# A nanobody against a SPOR domain-containing protein

The starting design was a 113-residue nanobody, modelled across a helix and the neighboring strands of its target, a SPOR domain-containing protein from Longispora fulva. All structures and effects described here came from computational prediction and scoring of the interface, not from measurement.

Target sequence: MTEIARFWNGRLDDAARAEVFIRRHPNGTFEVQATVAGKNRLVEHLTRQRAEALAAALTAGSGWRRVAPARLSR

Starting nanobody: QVQLQESGGGLVQPGGSLRLSCAASGTDVSRKFMGWYRQAPGKERELVASINPKGITVYAESVEGRFTISRDNVKNTLYLQMNSLKPEDTAMYYCRDFFGPSWGQGTQVTVSS

Co-folded model of the target and the binder:
């Protein structure tokens, strides 16, 4: 599973910090994860197009920025 | 305290239509990333439709073209219009703030001959 995009809402305080991730699975499907104050929300079984659209909708507010994807262990 | 109450489910024949409603209190649906989820027996919950504060919608591929999410800001209510229903749409349907803490009871949709 490979992280292909990561977004951050620009907030440093724990209660307001949010991130969104797009990951590709070996079977060719995609997922989007949102993390808000350490709590995760996951949407799986997406096409690439739907994962990108969902992430864009989640990160449409002010302050959101795309950041370098984390390097994941296999 | 946020409360979301789903309604409008029922039994319908294939090809039929239903409109689900989600009445909200304690939150403003127009300012939240809102979604409709469904869970069929033996399957995990899946996001089928979402709408963000700017009105941008995203649909699961399996429902695109058939389902429409919308909201009424005066009534503080989220809707899911479901057209061309198929047996595989049979599930318990839930509305939710994507970032919200908990699930409600849901409303059952059954598509059967």
């Amino acid at each position: 599973m490979t992280e292909i995009a990561r977004f951050w809402n620009g907030r440093l305080d724990d209660a307001a910090r949010a991130e969104v991730f797009i990951r590709r699975h070996p079977n060719g499907t995609f997922e989007v994860q949102a993390t808000v104050a350490g709590k995760n929300r996951l949407v799986e079984h997406l096409t690439r197009q739907r994962a990108e659209a969902l992430a864009a909708a989640l990160t449409a507010g002010s302050g959101w920025r795309r950041v370098a994807p984390a390097r994941l262990s296999r | 305290q946020v409360q979301l109450q789903e309604s409008g489910g029922g039994l319908v024949q294939p090809g039929g239509s239903l409109r689900l409603s989600c009445a909200a209190s304690g939150t403003d649906v127009s300012r939240k990333f809102m979604g409709w989820y469904r869970q069929a027996p033996g399957k995990e919950r899946e996001l089928v439709a979402s709408i963000n504060p700017k009105g941008i919608t995203v649909y699961a591929e399996s429902v695109e073209g058939r389902f429409t999410i919308s909201r009424d800001n005066v009534k503080n209510t989220l809707y899911l219009q479901m057209n061309s229903l198929k047996p595989e749409d049979t599930a318990m349907y839930y509305c939710r703030d994507f970032f919200g803490p908990s699930w409600g009871q849901g409303t059952q949709v059954t598509v059967s001959s």

With each chain numbered sequentially, the binder's CDR2 followed the target helix from Arg50 to Ala60, and Phe33 of CDR1 rested on the same helix. CDR3 lay against the strands, where binder Phe98 and Gly100 made backbone hydrogen bonds to target Arg41. In the framework, Glu64 formed a salt bridge with target Arg50. Two like-charge pairs were also present: binder Arg96 near target Arg41, and the Glu44 residues of the two chains.

Each variant was built on, and compared with, the best design up to that point, called the parent. Mutations always refer to the binder.

## The aromatic contacts and the edge of CDR2

The first variant was F33Y/Y59V. Binder Phe33 had packed against target Leu54, Ala57 and Leu58, while Tyr59 had made a backbone hydrogen bond to target Arg50. Put simply, the pair was predicted to make the nanobody hold the target far less tightly. No reliable pose emerged, and the starting design remained the parent. A hydroxyl may have been unwelcome on the nonpolar helix face, or valine may have disturbed the backbone at position 59, but the two effects could not be separated.

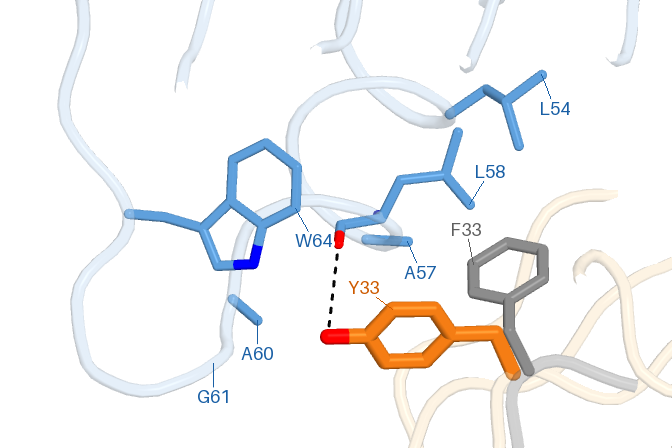
F33Y beside target Leu54, Ala57 and Leu58, with the old side chain in gray, the new one in orange and target residues in blue. Here and below, any dashes link polar atoms that lie close in one sampled model; a bond that most other predictions lack is treated as absent in the text.

F98Y added a hydroxyl to a ring that had contacted target Ala34, Arg41, Val43 and Leu58. For recognition of the target, the prediction was strongly unfavorable. The variant could not be placed with confidence, which suggested that this niche between strand and helix offered the hydroxyl neither room nor a hydrogen-bonding partner.

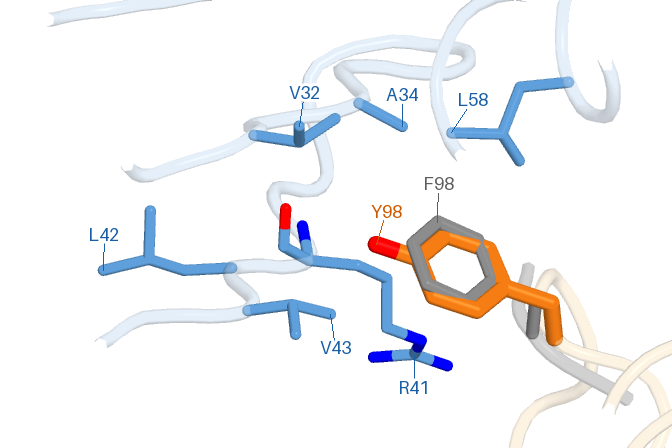
F98Y among target Ala34, Arg41, Val43 and Leu58.

K54R replaced a lysine that had leaned on target Ala60 and donated a hydrogen bond to its backbone. Predicted binding after K54R was about the same, and the parent kept its lysine. Arginine reproduced both contacts, so either long, positively charged donor seemed to suit the end of the helix.

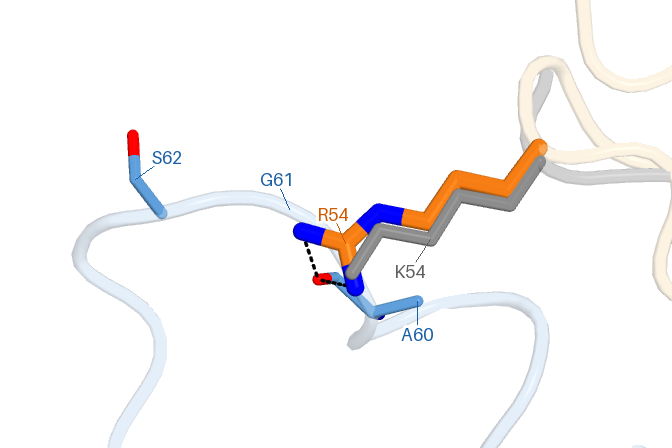
K54R near target Ala60, Gly61 and Ser62.

F99L altered the second CDR3 phenylalanine, which had covered target Ala34, Val36 and Leu58. In terms of modelled binding, it was a large step backward from the parent, and it gave no dependable pose. Leucine is hydrophobic too, but it probably lacked the reach and flat surface with which the ring spanned strand and helix.

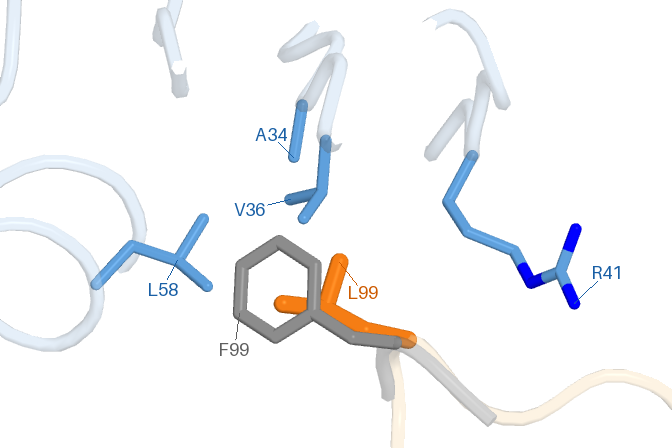
F99L with target Ala34, Val36, Arg41 and Leu58.

I56L/F99H changed the same ring together with binder Ile56, which had only grazed target Ala57. Taken together, these mutations appeared to disfavor binding strongly in the model, leaving the docking uncertain. Histidine is aromatic but smaller and more polar than phenylalanine, plausibly a poor match for this nonpolar patch, although I56L may have contributed.

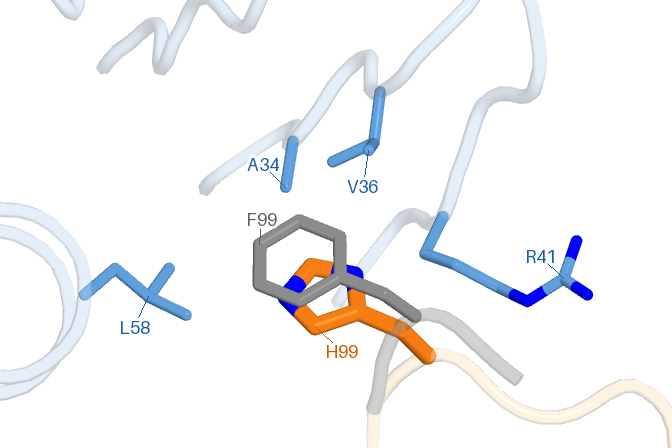
F99H with target Ala34, Val36, Arg41 and Leu58.

## The surface around target Leu54 and Leu58

F33I/N52M replaced the CDR1 ring on the helix along with binder Asn52, which had hydrogen-bonded to the backbone of target Ala57. The pair was expected to loosen the nanobody's grip greatly, and no trustworthy complex was obtained. Methionine cannot donate a side-chain hydrogen bond as asparagine does, and branched isoleucine differs in shape from a ring. Either change could have been responsible.

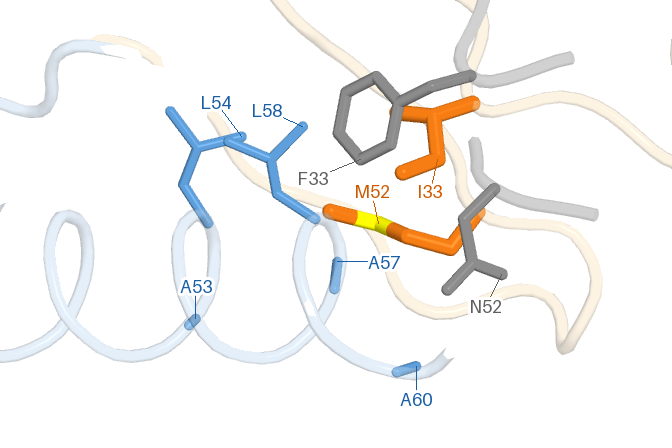
F33I/N52M along target Ala53, Leu54, Ala57, Leu58 and Ala60.

F98L put an aliphatic side chain in place of the ring that had touched target Ala34, Arg41, Val43 and Leu58. Its computed effect on the interaction was highly unfavorable, with no well-defined pose. Together with F98Y, this implied that the site needed the shape of phenylalanine as well as its hydrophobicity.

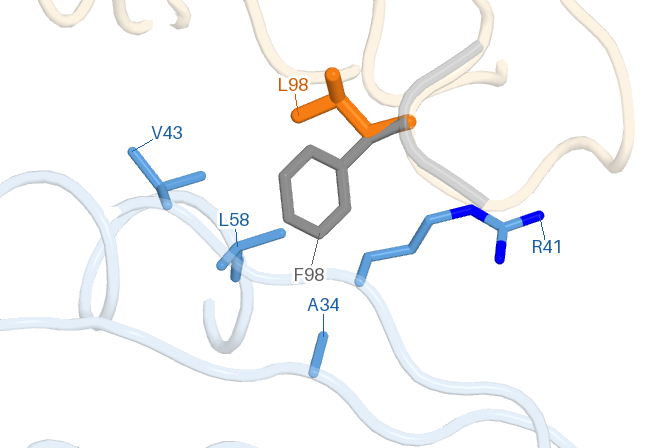
F98L laid onto the parent's pose, with target Ala34, Arg41, Val43 and Leu58.

S50G/F98V shortened both that ring and binder Ser50, which had made only glancing contact with target Leu54. Binding after these mutations was predicted to be much weaker, and the orientation of the nanobody was unresolved. Valine presumably left much of the Phe98 site empty, though the role of glycine was not isolated.

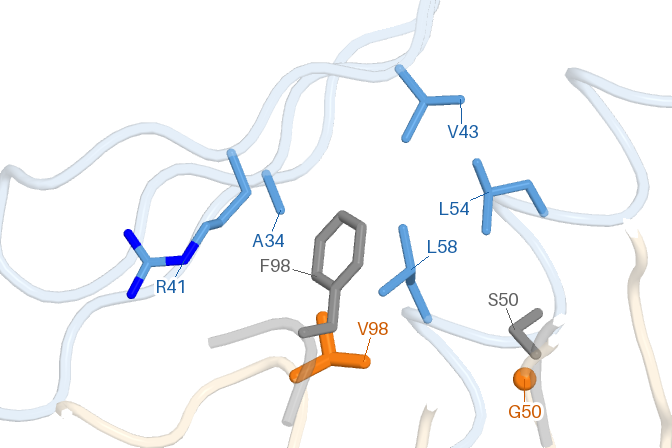
S50G/F98V with target Ala34, Arg41, Val43, Leu54 and Leu58.

F33K exchanged the ring lying on target Leu54, Ala57 and Leu58 for a lysine. In terms of predicted binding, the variant fell far behind the parent and lacked a convincing pose. The likely cause was the cost of burying a charge against a surface with nothing to neutralize it.

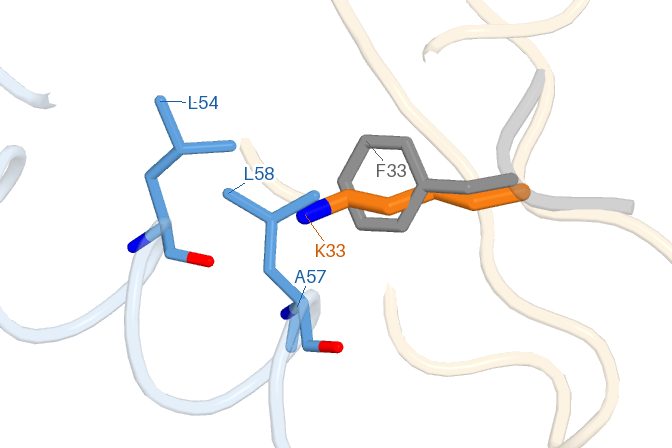
F33K laid onto the parent's pose, with target Leu54, Ala57 and Leu58.

F33L/S50D changed two binder residues facing target Leu54: the closely packed phenylalanine and the more distant serine. As a pair, they appeared to work heavily against binding in the prediction, which settled on no clear arrangement. Aspartate would have brought a charge to the nonpolar face just as leucine reduced its coverage, and either could have mattered.

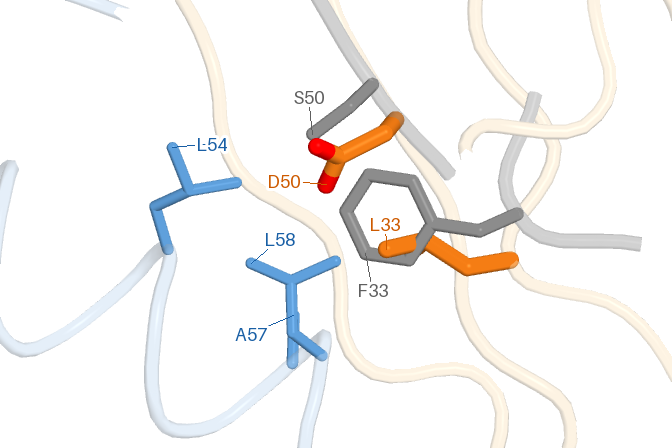
F33L/S50D beside target Leu54, Ala57 and Leu58.

## The binder strands facing the helix

Y59N replaced the tyrosine whose backbone had hydrogen-bonded to target Arg50. Put simply, Y59N was predicted to make the nanobody hold the target more tightly, and this variant became the parent. Asn59 kept the backbone bond, while binder Leu47 lost its contact with target Leu54. These contacts did not explain the gain.

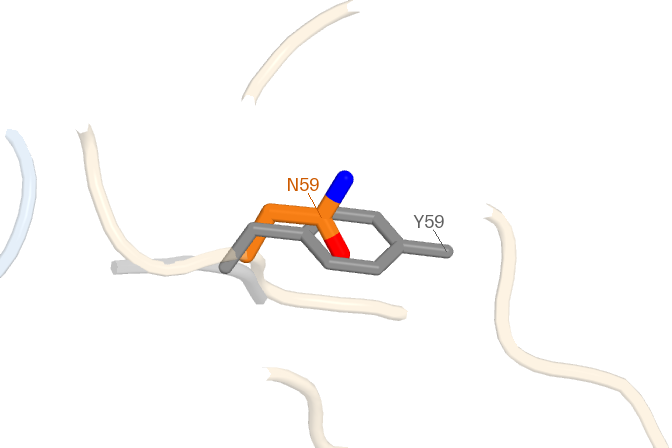
Y59N, with no target residue close enough to be drawn.

F33M/S50F removed the ring that had covered target Leu54, Ala57 and Leu58 and introduced one at binder position 50, where serine had scarcely reached Leu54. For the interaction with the target, the prediction was strongly favorable, and both mutations joined Y59N in the new parent. Phe50 now packed against all three helix residues, Met33 touched Leu58, and binder Ile56 settled against Ala57.

In effect, the aromatic ring had moved from CDR1 to CDR2. A reasonable inference was that it covered the helix better from there, with flexible methionine filling the space alongside. Neither mutation was tested alone, so the credit belonged to the pair.

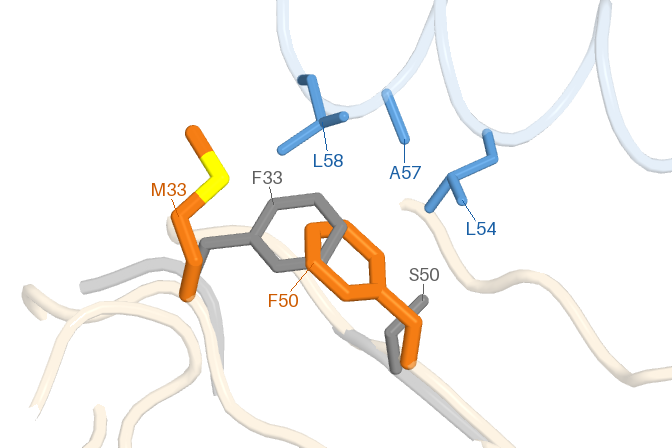
F33M/S50F against target Leu54, Ala57 and Leu58.

## CDR3 at target Arg41, and the adjoining helix contacts

F99Q/P101D introduced two polar residues into CDR3. In the current parent, Phe99 had packed against target Ala34, Val36, Arg41 and Leu58 and made backbone hydrogen bonds to Lys39 and Arg41, whereas Pro101 had only brushed Arg41. Predicted binding after the change was weaker, and the parent was retained.

Asp101 formed salt bridges with target Lys39 and Arg41, but Gln99 kept only the backbone bond to Arg41, and binder Asn59 lost its bond to target Arg50. The new charge pairs apparently could not repay these losses, perhaps because salt bridges exposed to water tend to contribute less than buried nonpolar surface.

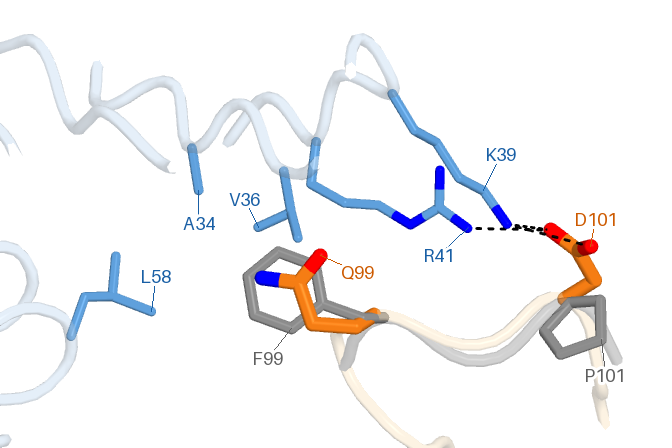
F99Q/P101D with target Ala34, Val36, Lys39, Arg41 and Leu58.

P101A changed only the proline at the fringe of target Arg41. In terms of computed binding, it was neither a gain nor a loss, and it was not carried forward. Alanine made equally little contact, suggesting that the proline ring was not essential to the loop's fit.

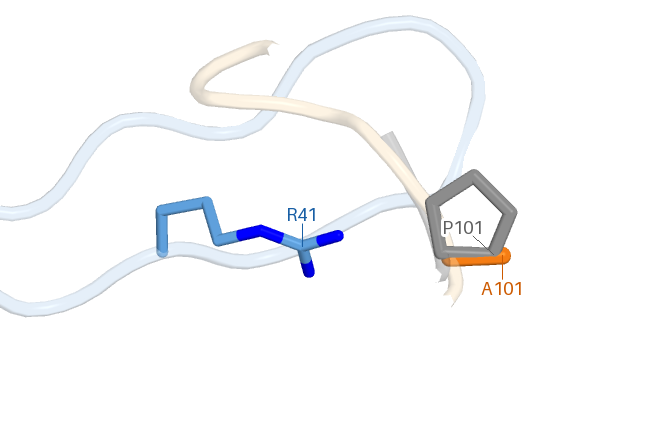
P101A near target Arg41.

F50I/F98E replaced two rings. Binder Phe50 had covered target Leu54, Ala57 and Leu58, and Phe98 had packed against target Arg41, Val43 and Leu58, with a backbone bond to Arg41. Taken together, the mutations appeared to disfavor modelled binding severely, and no credible pose remained. Packing was probably lost on both helix and strand.

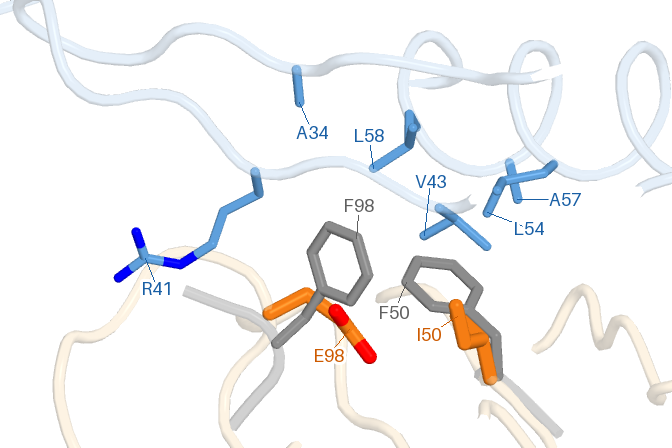
F50I/F98E with target Ala34, Arg41, Val43, Leu54, Ala57 and Leu58.

F98E was then tried alone, replacing only the ring beside target Arg41, Val43 and Leu58. It was predicted to make the nanobody bind far less tightly, again without a reliable pose. Although a carboxylate could in principle pair with Arg41, the site evidently called for nonpolar packing. Since F98E was so damaging by itself, the preceding variant revealed little about F50I.

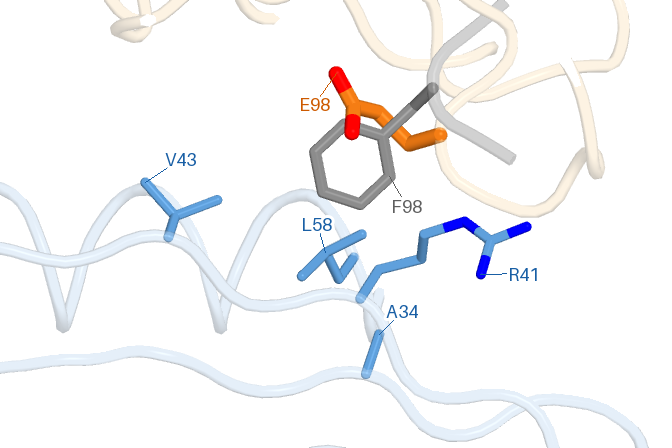
F98E among target Ala34, Arg41, Val43 and Leu58.

M33L/R96Y changed the methionine touching target Leu58 and the binder arginine that had sat close to the like charge of target Arg41. The predicted effect on recognition was very unfavorable, and the complex could not be modelled with confidence. Removing an apparent repulsion thus did not guarantee a gain. Branched leucine may have fitted poorly beside binder Phe50, or Arg96 may have supported the CDR3 conformation.

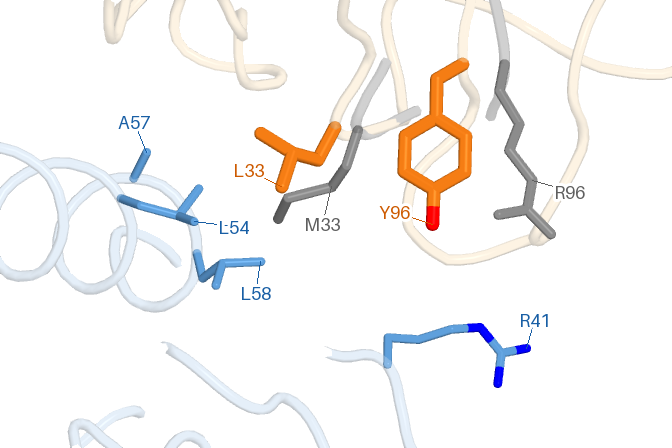
M33L/R96Y with target Arg41, Leu54, Ala57 and Leu58.

## The interface as a whole

The best design carried F33M/S50F/Y59N. Its predicted binding was far better than that of the starting design, and its interface was modelled with confidence.

Final nanobody: QVQLQESGGGLVQPGGSLRLSCAASGTDVSRKMMGWYRQAPGKERELVAFINPKGITVNAESVEGRFTISRDNVKNTLYLQMNSLKPEDTAMYYCRDFFGPSWGQGTQVTVSS

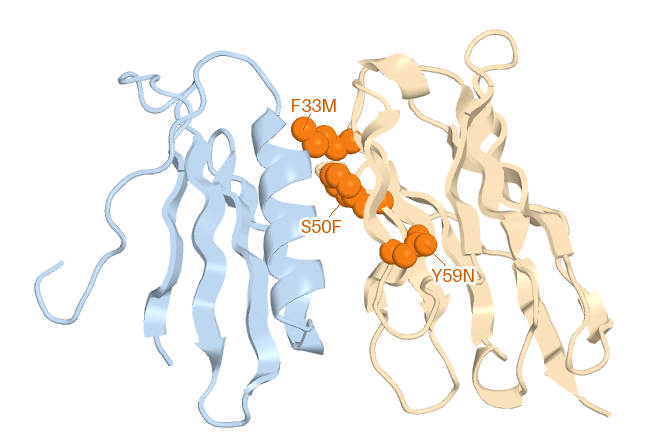
The whole final complex, with the target in pale blue, the binder in pale orange and the side chains that differ from the start as orange spheres.

The predictions favored a binder that covered the nonpolar surface running from target Leu54, Ala57 and Leu58 to Ala34, Val36 and Val43. Three phenylalanines did much of this in the final design, and all touched target Leu58. Binder Phe50 lay on the helix, accompanied by flexible Met33, while Phe98 and Phe99 bridged helix and strands. Phenylalanine was preferred to every alternative tried at positions 98 and 99.

Polar contacts lined this core. CDR3 made backbone hydrogen bonds to target Lys39 and Arg41, binder Asn52 and Lys54 bonded to the helix backbone, and binder Glu61 and Glu64 formed salt bridges with target Arg50. The predictions preferred asparagine to tyrosine at binder position 59, and tolerated arginine at 54 and alanine at 101. They argued against charge at binder positions 33 and 98, against smaller or more polar side chains at 98 and 99, and against trading aromatic packing for peripheral salt bridges.